Refining a nanobody against cystatin-C

The starting design is a 116-residue nanobody that sits across a helix and a nearby loop of cystatin-C from Paralichthys olivaceus. The structures here are computed, and every effect on binding is a prediction drawn from them, not a measurement.

Target sequence: NLVGAPRDINISEAQDALDFAVAKHNSGTNDMFLRQVAEVVRVQRQVVSGNKYIITVKMAKTPCRKDRVVNEVCEIHKDPALAQPYECTFSVWSRPWIPDLQLVGEKC

Starting nanobody: QLQLVESGGGLVQAGGSLRLSCTASGSVFHAGWFRQGPGKEREFVAYIEWSDGTTYYADSVKGRFTISRDNAKNTLYLQMNSLKSEDTAVYYCAALARDRNFKTVWGKGTRVTVSS

A model of the two together, with the target as the first chain:
Amino acid sequence: NLVGAPRDINISEAQDALDFAVAKHNSGTNDMFLRQVAEVVRVQRQVVSGNKYIITVKMAKTPCRKDRVVNEVCEIHKDPALAQPYECTFSVWSRPWIPDLQLVGEKC
Amino acid sequence: QLQLVESGGGLVQAGGSLRLSCTASGSVFHAGWFRQGPGKEREFVAYIEWSDGTTYYADSVKGRFTISRDNAKNTLYLQMNSLKSEDTAVYYCAALARDRNFKTVWGKGTRVTVSS
């Protein structure tokens, strides 16, 4: 068992980590519109003190405003010029003995 | 607001079993069980990865306790077998709320007393 070597996993094993990272990403963007995941590119898990999930996705803009949308499904713009897709890699640290998650990396 | 409600605690003889439940009033994830014994700090017991069901346990309970979830009922369970006096504690569930703040939510706890 290799400690510290990331291994590819299915997104189903990291969906919670991705949801957390996307929420943190949206709180940090400069405009009023939500981004959503357009495509999952790669998902890895690294065994550390707990697990580190390393998730690469393509993000894109939606027409939904951050200050008005609560728990709604919001679709990415159909017009590519408005969607403006970009790639991000998120690193999320999950330690079972701590009832919290931590975004430890964000490279867009 | 979002609430976590534990149930299933009680008095049980050593060697016995209890099943704790934790029902969430809304969407949660990153959920686990913690406990606080008399005069002790709150400690980790068990955790389940909500998305894929992977489980983790404190060494002191490994092999005796089993964590599980029922997504349809929005409920977390802790099956406690081969109970020892050292397991006497108030048991709490904790989870992250699936809202835009992603804050940790704690239940009010359920008391488990293991007698000889």
């Amino acid at each position: 068992n290799l400690v510290g070597a990331p291994r590819d996993i299915n997104i189903s094993e990291a969906q919670d980590a991705l949801d957390f990272a996307v929420a943190k990403h949206n709180s940090g963007t400069n405009d009023m519109f939500l981004r959503q995941v357009a495509e999952v590119v790669r998902v890895q898990r690294q065994v550390v003190s707990g697990n580190k999930y390393i998730i690469t996705v393509k993000m894109a803009k939606t027409p939904c405003r951050k200050d008005r949308v609560v728990n709604e499904v919001c679709e990415i713009h159909k017009d590519p010029a408005l969607a403006q897709p970009y790639e991000c890699t998120f690193s999320v640290w999950s330690r079972p003995w701590i009832p919290d998650l931590q975004l430890v990396g964000e490279k867009c | 607001q979002l609430q976590l409600v534990e149930s299933g605690g009680g008095l049980v003889q050593a060697g016995g079993s209890l099943r704790l439940s934790c029902t969430a009033s809304g969407s949660v994830f990153h959920a686990g069980w913690f406990r606080q014994g008399p005069g002790k700090e709150r400690e980790f017991v068990a955790y389940i990865e909500w998305s894929d069901g992977t489980t983790y346990y404190a060494d002191s309970v490994k092999g005796r306790f089993t964590i599980s979830r029922d997504n349809a009922k929005n409920t977390l369970y802790l099956q406690m077998n081969s109970l020892k006096s050292e397991d006497t504690a108030v048991y709490y569930c904790a989870a992250l709320a699936r809202d835009r703040n992603f804050k940790t939510v704690w239940g009010k706890g359920t008391r488990v007393t293991v007698s000889s």

Numbering runs sequentially along each chain, without an antibody scheme. Along the target's helix, binder Arg98 forms salt bridges with Asp16 and Asp19. Around the target's loop, which runs from Pro96 to Leu101, the binder places Phe34, Phe44, Tyr56 and Trp106, among others. Each step makes a swap in the baseline, the best design so far.

The first step is F102M, at a binder phenylalanine that rests on Asp19, Phe20 and Ala23 of the target helix. Predicted affinity rises, and the swap enters the baseline. Methionine touches the same residues, so its flexible chain may simply fit this surface better than a rigid ring.

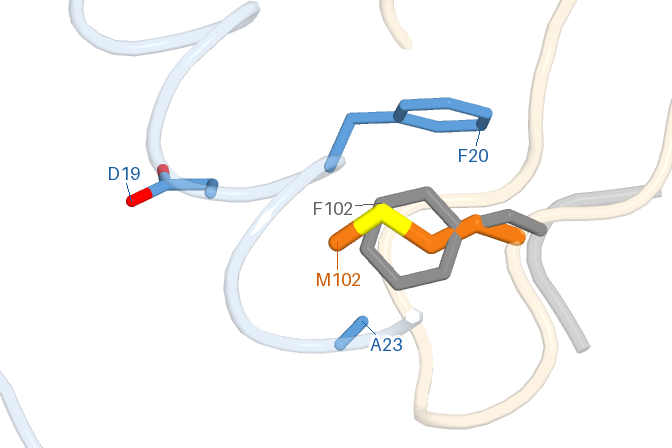
F102M beside target Asp19, Phe20 and Ala23, with the old side chain in gray, the new one in orange and target residues in blue. Only one of the repeated predictions is pictured each time, with dashes for its possible hydrogen bonds; the text counts only contacts that most of the models share.

Next, L96R replaces a binder leucine lying against target Phe20, Asp100 and Leu101, between helix and loop. The result is a far poorer predicted binder, so leucine stays. The complex cannot be modeled with confidence, leaving arginine's contacts unknown. Its broad, charged tip may be hard to house in this partly hydrophobic spot.

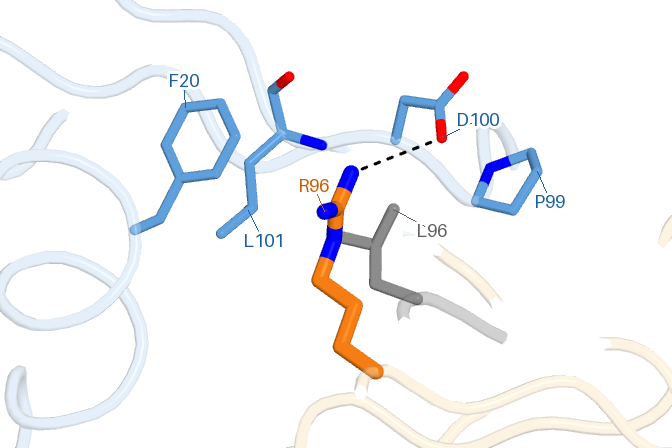
L96R with target Phe20, Pro99, Asp100 and Leu101.

Binder Arg100 hydrogen-bonds to the backbone of target Lys66 and Arg68 and leans on Lys66, and R100D reverses its charge. This design is inferior by the score and is set aside. Aspartate finds no lasting contact with the target. It is shorter and cannot donate hydrogen bonds as arginine does, a loss that apparently outweighs new contacts from binder Ser51 to target Ser12 and Gln15.

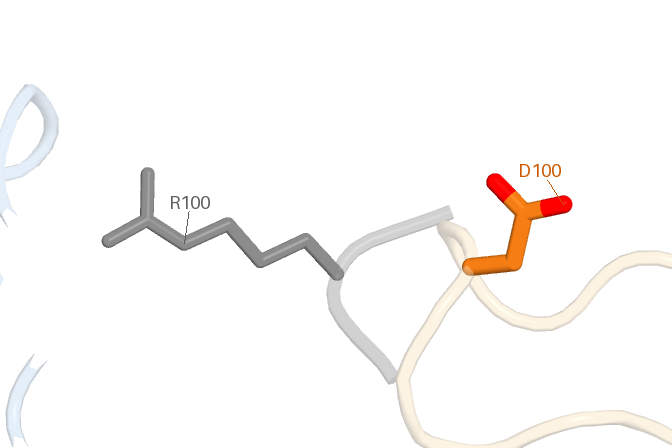
R100D, with the old binder laid onto the new pose and no target residue near enough to draw.

H30Q changes a binder histidine that hydrogen-bonds to the backbone of target Ile98 and Asp100 and presses against Pro99, Asp100 and Leu101. Predicted affinity falls sharply, and histidine is retained. No reliable pose emerges. Glutamine can also form hydrogen bonds, so the flat ring may be what suits this loop.

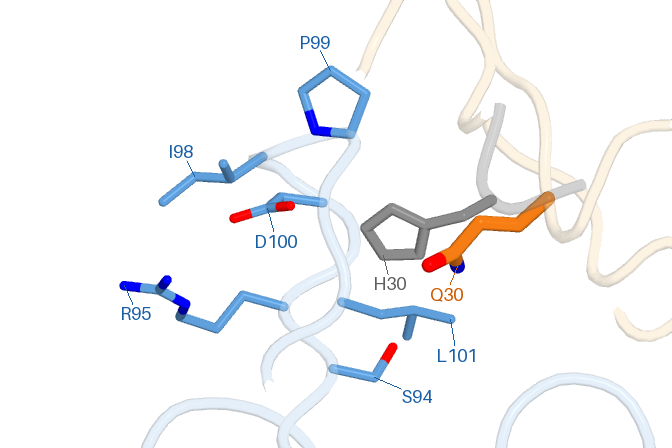
H30Q near target Ile98, Pro99, Asp100 and Leu101.

With M102W, tryptophan replaces the binder methionine on target Asp19, Phe20 and Ala23. The variant is far inferior by the score and is dropped. Tryptophan reaches the same residues, but binder Leu96 loses target Phe20 and binder Arg98 loses its salt bridge to target Asp16. The bulky ring probably disturbs its neighbors, at a cost that new hydrogen bonds from binder Ser51 do not repay.

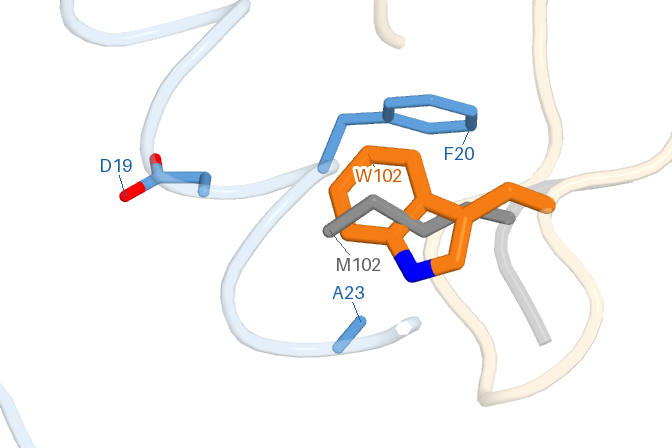
M102W with target Asp19, Phe20 and Ala23.

Binder Tyr47 lies against Pro96 of the target loop, and Y47L trades its ring for a branched aliphatic chain. This makes a poorer predicted binder, leaving the baseline unchanged. Leucine still meets Pro96, while contacts shift elsewhere, with binder His30 losing target Pro99, for example. Leucine's short, forked shape may cover the proline less comfortably.

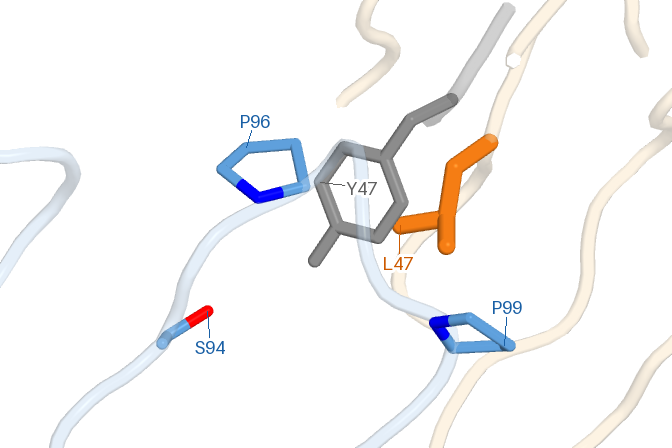
Y47L near target Ser94, Pro96 and Pro99.

R100P puts proline in place of the binder arginine that bonds to the backbone of target Lys66 and Arg68. There is a large fall in predicted affinity, so arginine remains. The modeled pose is too uncertain to read. Like aspartate, proline cannot supply arginine's hydrogen bonds, and its constrained backbone may also distort the binder's loop.

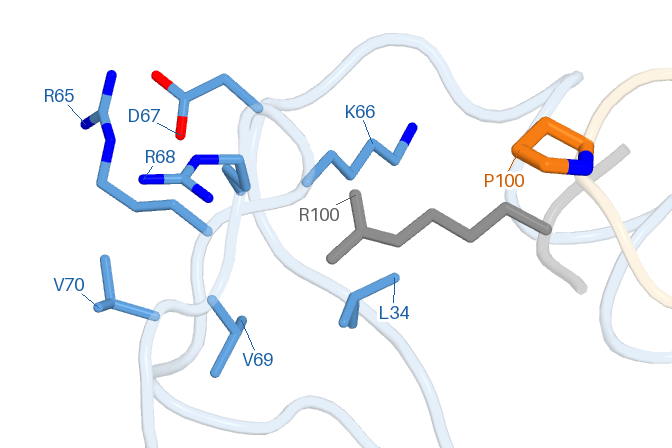
R100P with nearby target residues, including Lys66, Asp67 and Arg68.

The next swap, F29Y, adds a hydroxyl to a binder ring that touches target Asp16 and Leu101. The design is a much poorer predicted binder and is not kept. Tyrosine lies against target Asp19, Phe20 and Leu101, and binder Arg100 loses its hydrogen bonds to target Lys66 and Arg68. The penalty may come from this wider rearrangement more than from the hydroxyl itself.

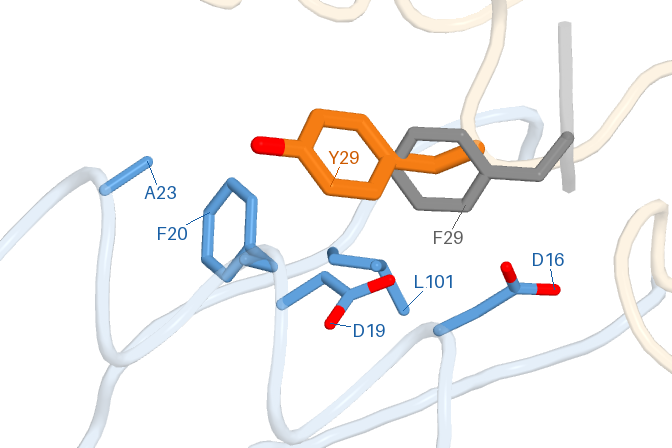
F29Y among target Asp16, Asp19, Phe20, Ala23 and Leu101.

Y47M returns to the binder tyrosine on target Pro96, this time with methionine. The design is superior by the score, and Met47 joins Met102 in the baseline. The proline contact persists. Elsewhere, binder Ser51 gains a hydrogen bond to target Asp16, and binder Phe29 and Arg98 settle against target Asp19 as binder Met102 leaves it. Since leucine was unfavorable, removing the ring cannot be the whole explanation. An unbranched chain may adapt to the proline and let the binder seat better.

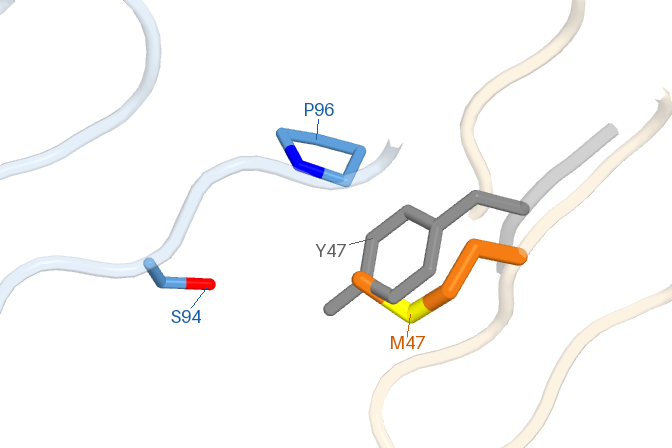
Y47M beside target Ser94 and Pro96.

In this baseline, binder His30 bonds to the backbone of target Asp100 and touches Asp100 and Leu101. H30N substitutes a small amide. Predicted affinity falls, and the swap is discarded. Asparagine only grazes target Asp16, Ser94, Asp100 and Leu101. Together with the glutamine result, this suggests that an amide fills the space less well than the histidine ring.

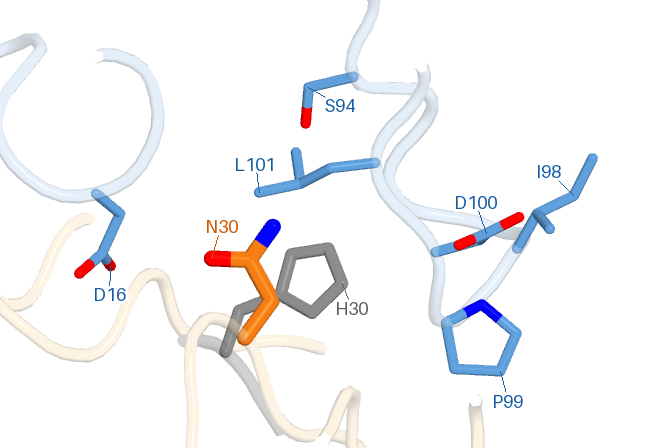
H30N with nearby target residues, including Asp16, Ser94, Asp100 and Leu101.

D52H alters a binder aspartate that only brushes Ser12 and Glu13 at the start of the target helix. The result is a better predicted binder and becomes the baseline. Histidine rests against both residues, and binder His30 gains contact with target Asp16. The likely benefit is that a negative charge near the acidic Glu13 gives way to a ring with more surface to offer.

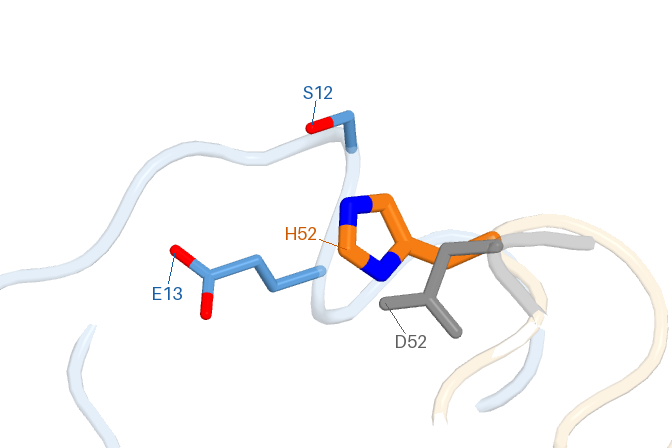
D52H beside target Ser12 and Glu13.

F29Y is now tried on the baseline carrying Met47 and His52, where binder Phe29 touches target Asp16, Asp19, Phe20 and Leu101. Predicted affinity is about unchanged, and phenylalanine stays. Tyrosine keeps all those contacts. The ring may already sit where a hydroxyl can be accommodated, which would explain why a swap that was costly earlier is neutral in this background.

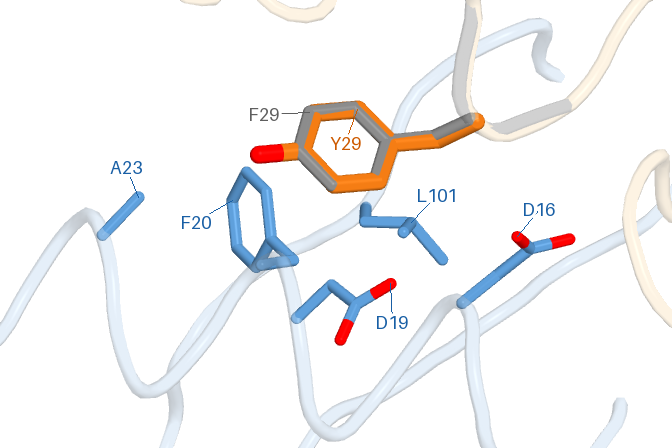
F29Y in the updated baseline, with target Asp16, Asp19, Phe20, Ala23 and Leu101.

L96K places lysine where binder Leu96 meets target Phe20, Asp100 and Leu101. The two designs are about level by the score, so the baseline stands. Lysine keeps the Phe20 contact and forms a salt bridge with Asp100, but no longer touches Leu101. Binder His30 gains hydrogen bonds to the target loop, while some packing is lost elsewhere. Those losses, and the cost of stripping water from a charge, may cancel the gains. Arginine's much poorer showing could reflect its broader tip or the earlier background.

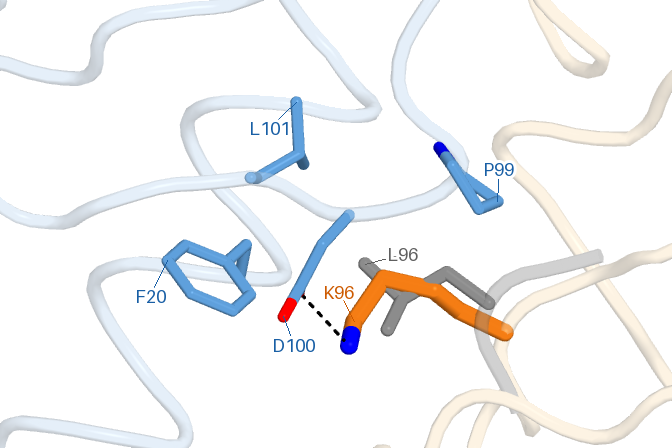
L96K with target Phe20, Pro99, Asp100 and Leu101.

M102F restores the original ring at binder Met102, which now touches target Phe20, Ala23 and Lys24. Predicted affinity falls, and methionine is kept. Phenylalanine has the same partners, so the contacts alone do not explain the difference, but the preference agrees with the first step.

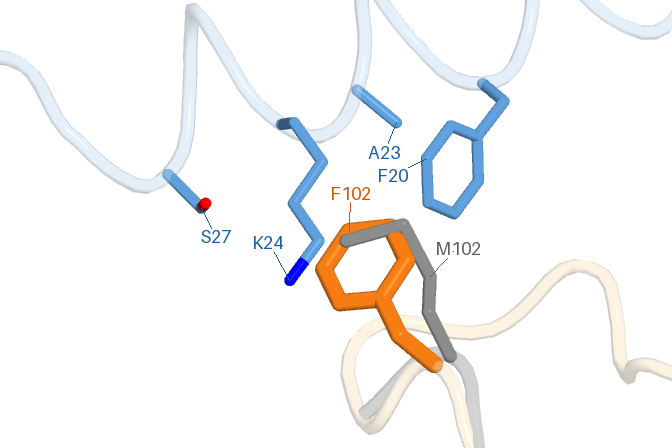
M102F near target Phe20, Ala23, Lys24 and Ser27.

The best design overall is Y47M/D52H/F102M. It is a far better predicted binder than the starting nanobody, and its interface is modeled with confidence.

Final sequence: QLQLVESGGGLVQAGGSLRLSCTASGSVFHAGWFRQGPGKEREFVAMIEWSHGTTYYADSVKGRFTISRDNAKNTLYLQMNSLKSEDTAVYYCAALARDRNMKTVWGKGTRVTVSS

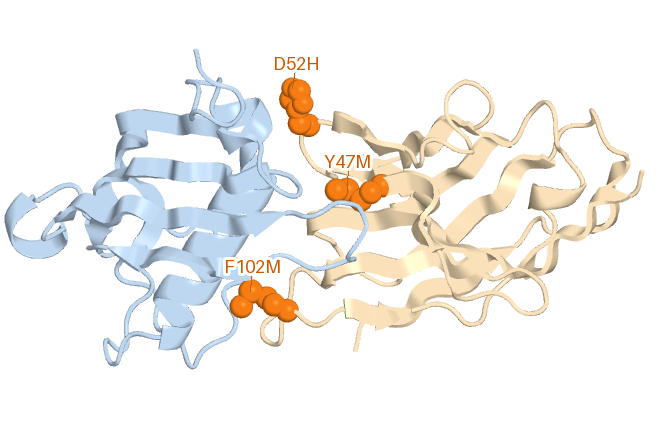
The whole final complex, with the target in pale blue, the binder in pale orange and the side chains changed by Y47M/D52H/F102M as orange spheres.

Against this target, the predictions favor a binder that holds both the helix and the loop. The helix's acidic residues are met by binder Arg98, which pairs with Asp16 and Asp19, by binder Ser51, which hydrogen-bonds to Asp16, and by histidine in preference to aspartate at binder position 52, beside Glu13. Binder Phe29, Leu96 and Met102 gather around target Phe20. The target loop's Pro96, Trp97 and Pro99 are covered by binder Met47, Phe34, Phe44, Tyr56 and Trp106. Those four aromatics, like Arg98 and Ser51, were never swapped, so their value is inferred from contacts alone.

The predictions favor flexible, unbranched methionine at binder positions 47 and 102, along with keeping His30 and Arg100, although the arginine makes no steady contact in the final model. Tyrosine at 29 and lysine at 96 are at best neutral. The choices they count against are amides at 30, leucine at 47, arginine at 96, aspartate or proline at 100, and aromatic rings at 102, especially tryptophan.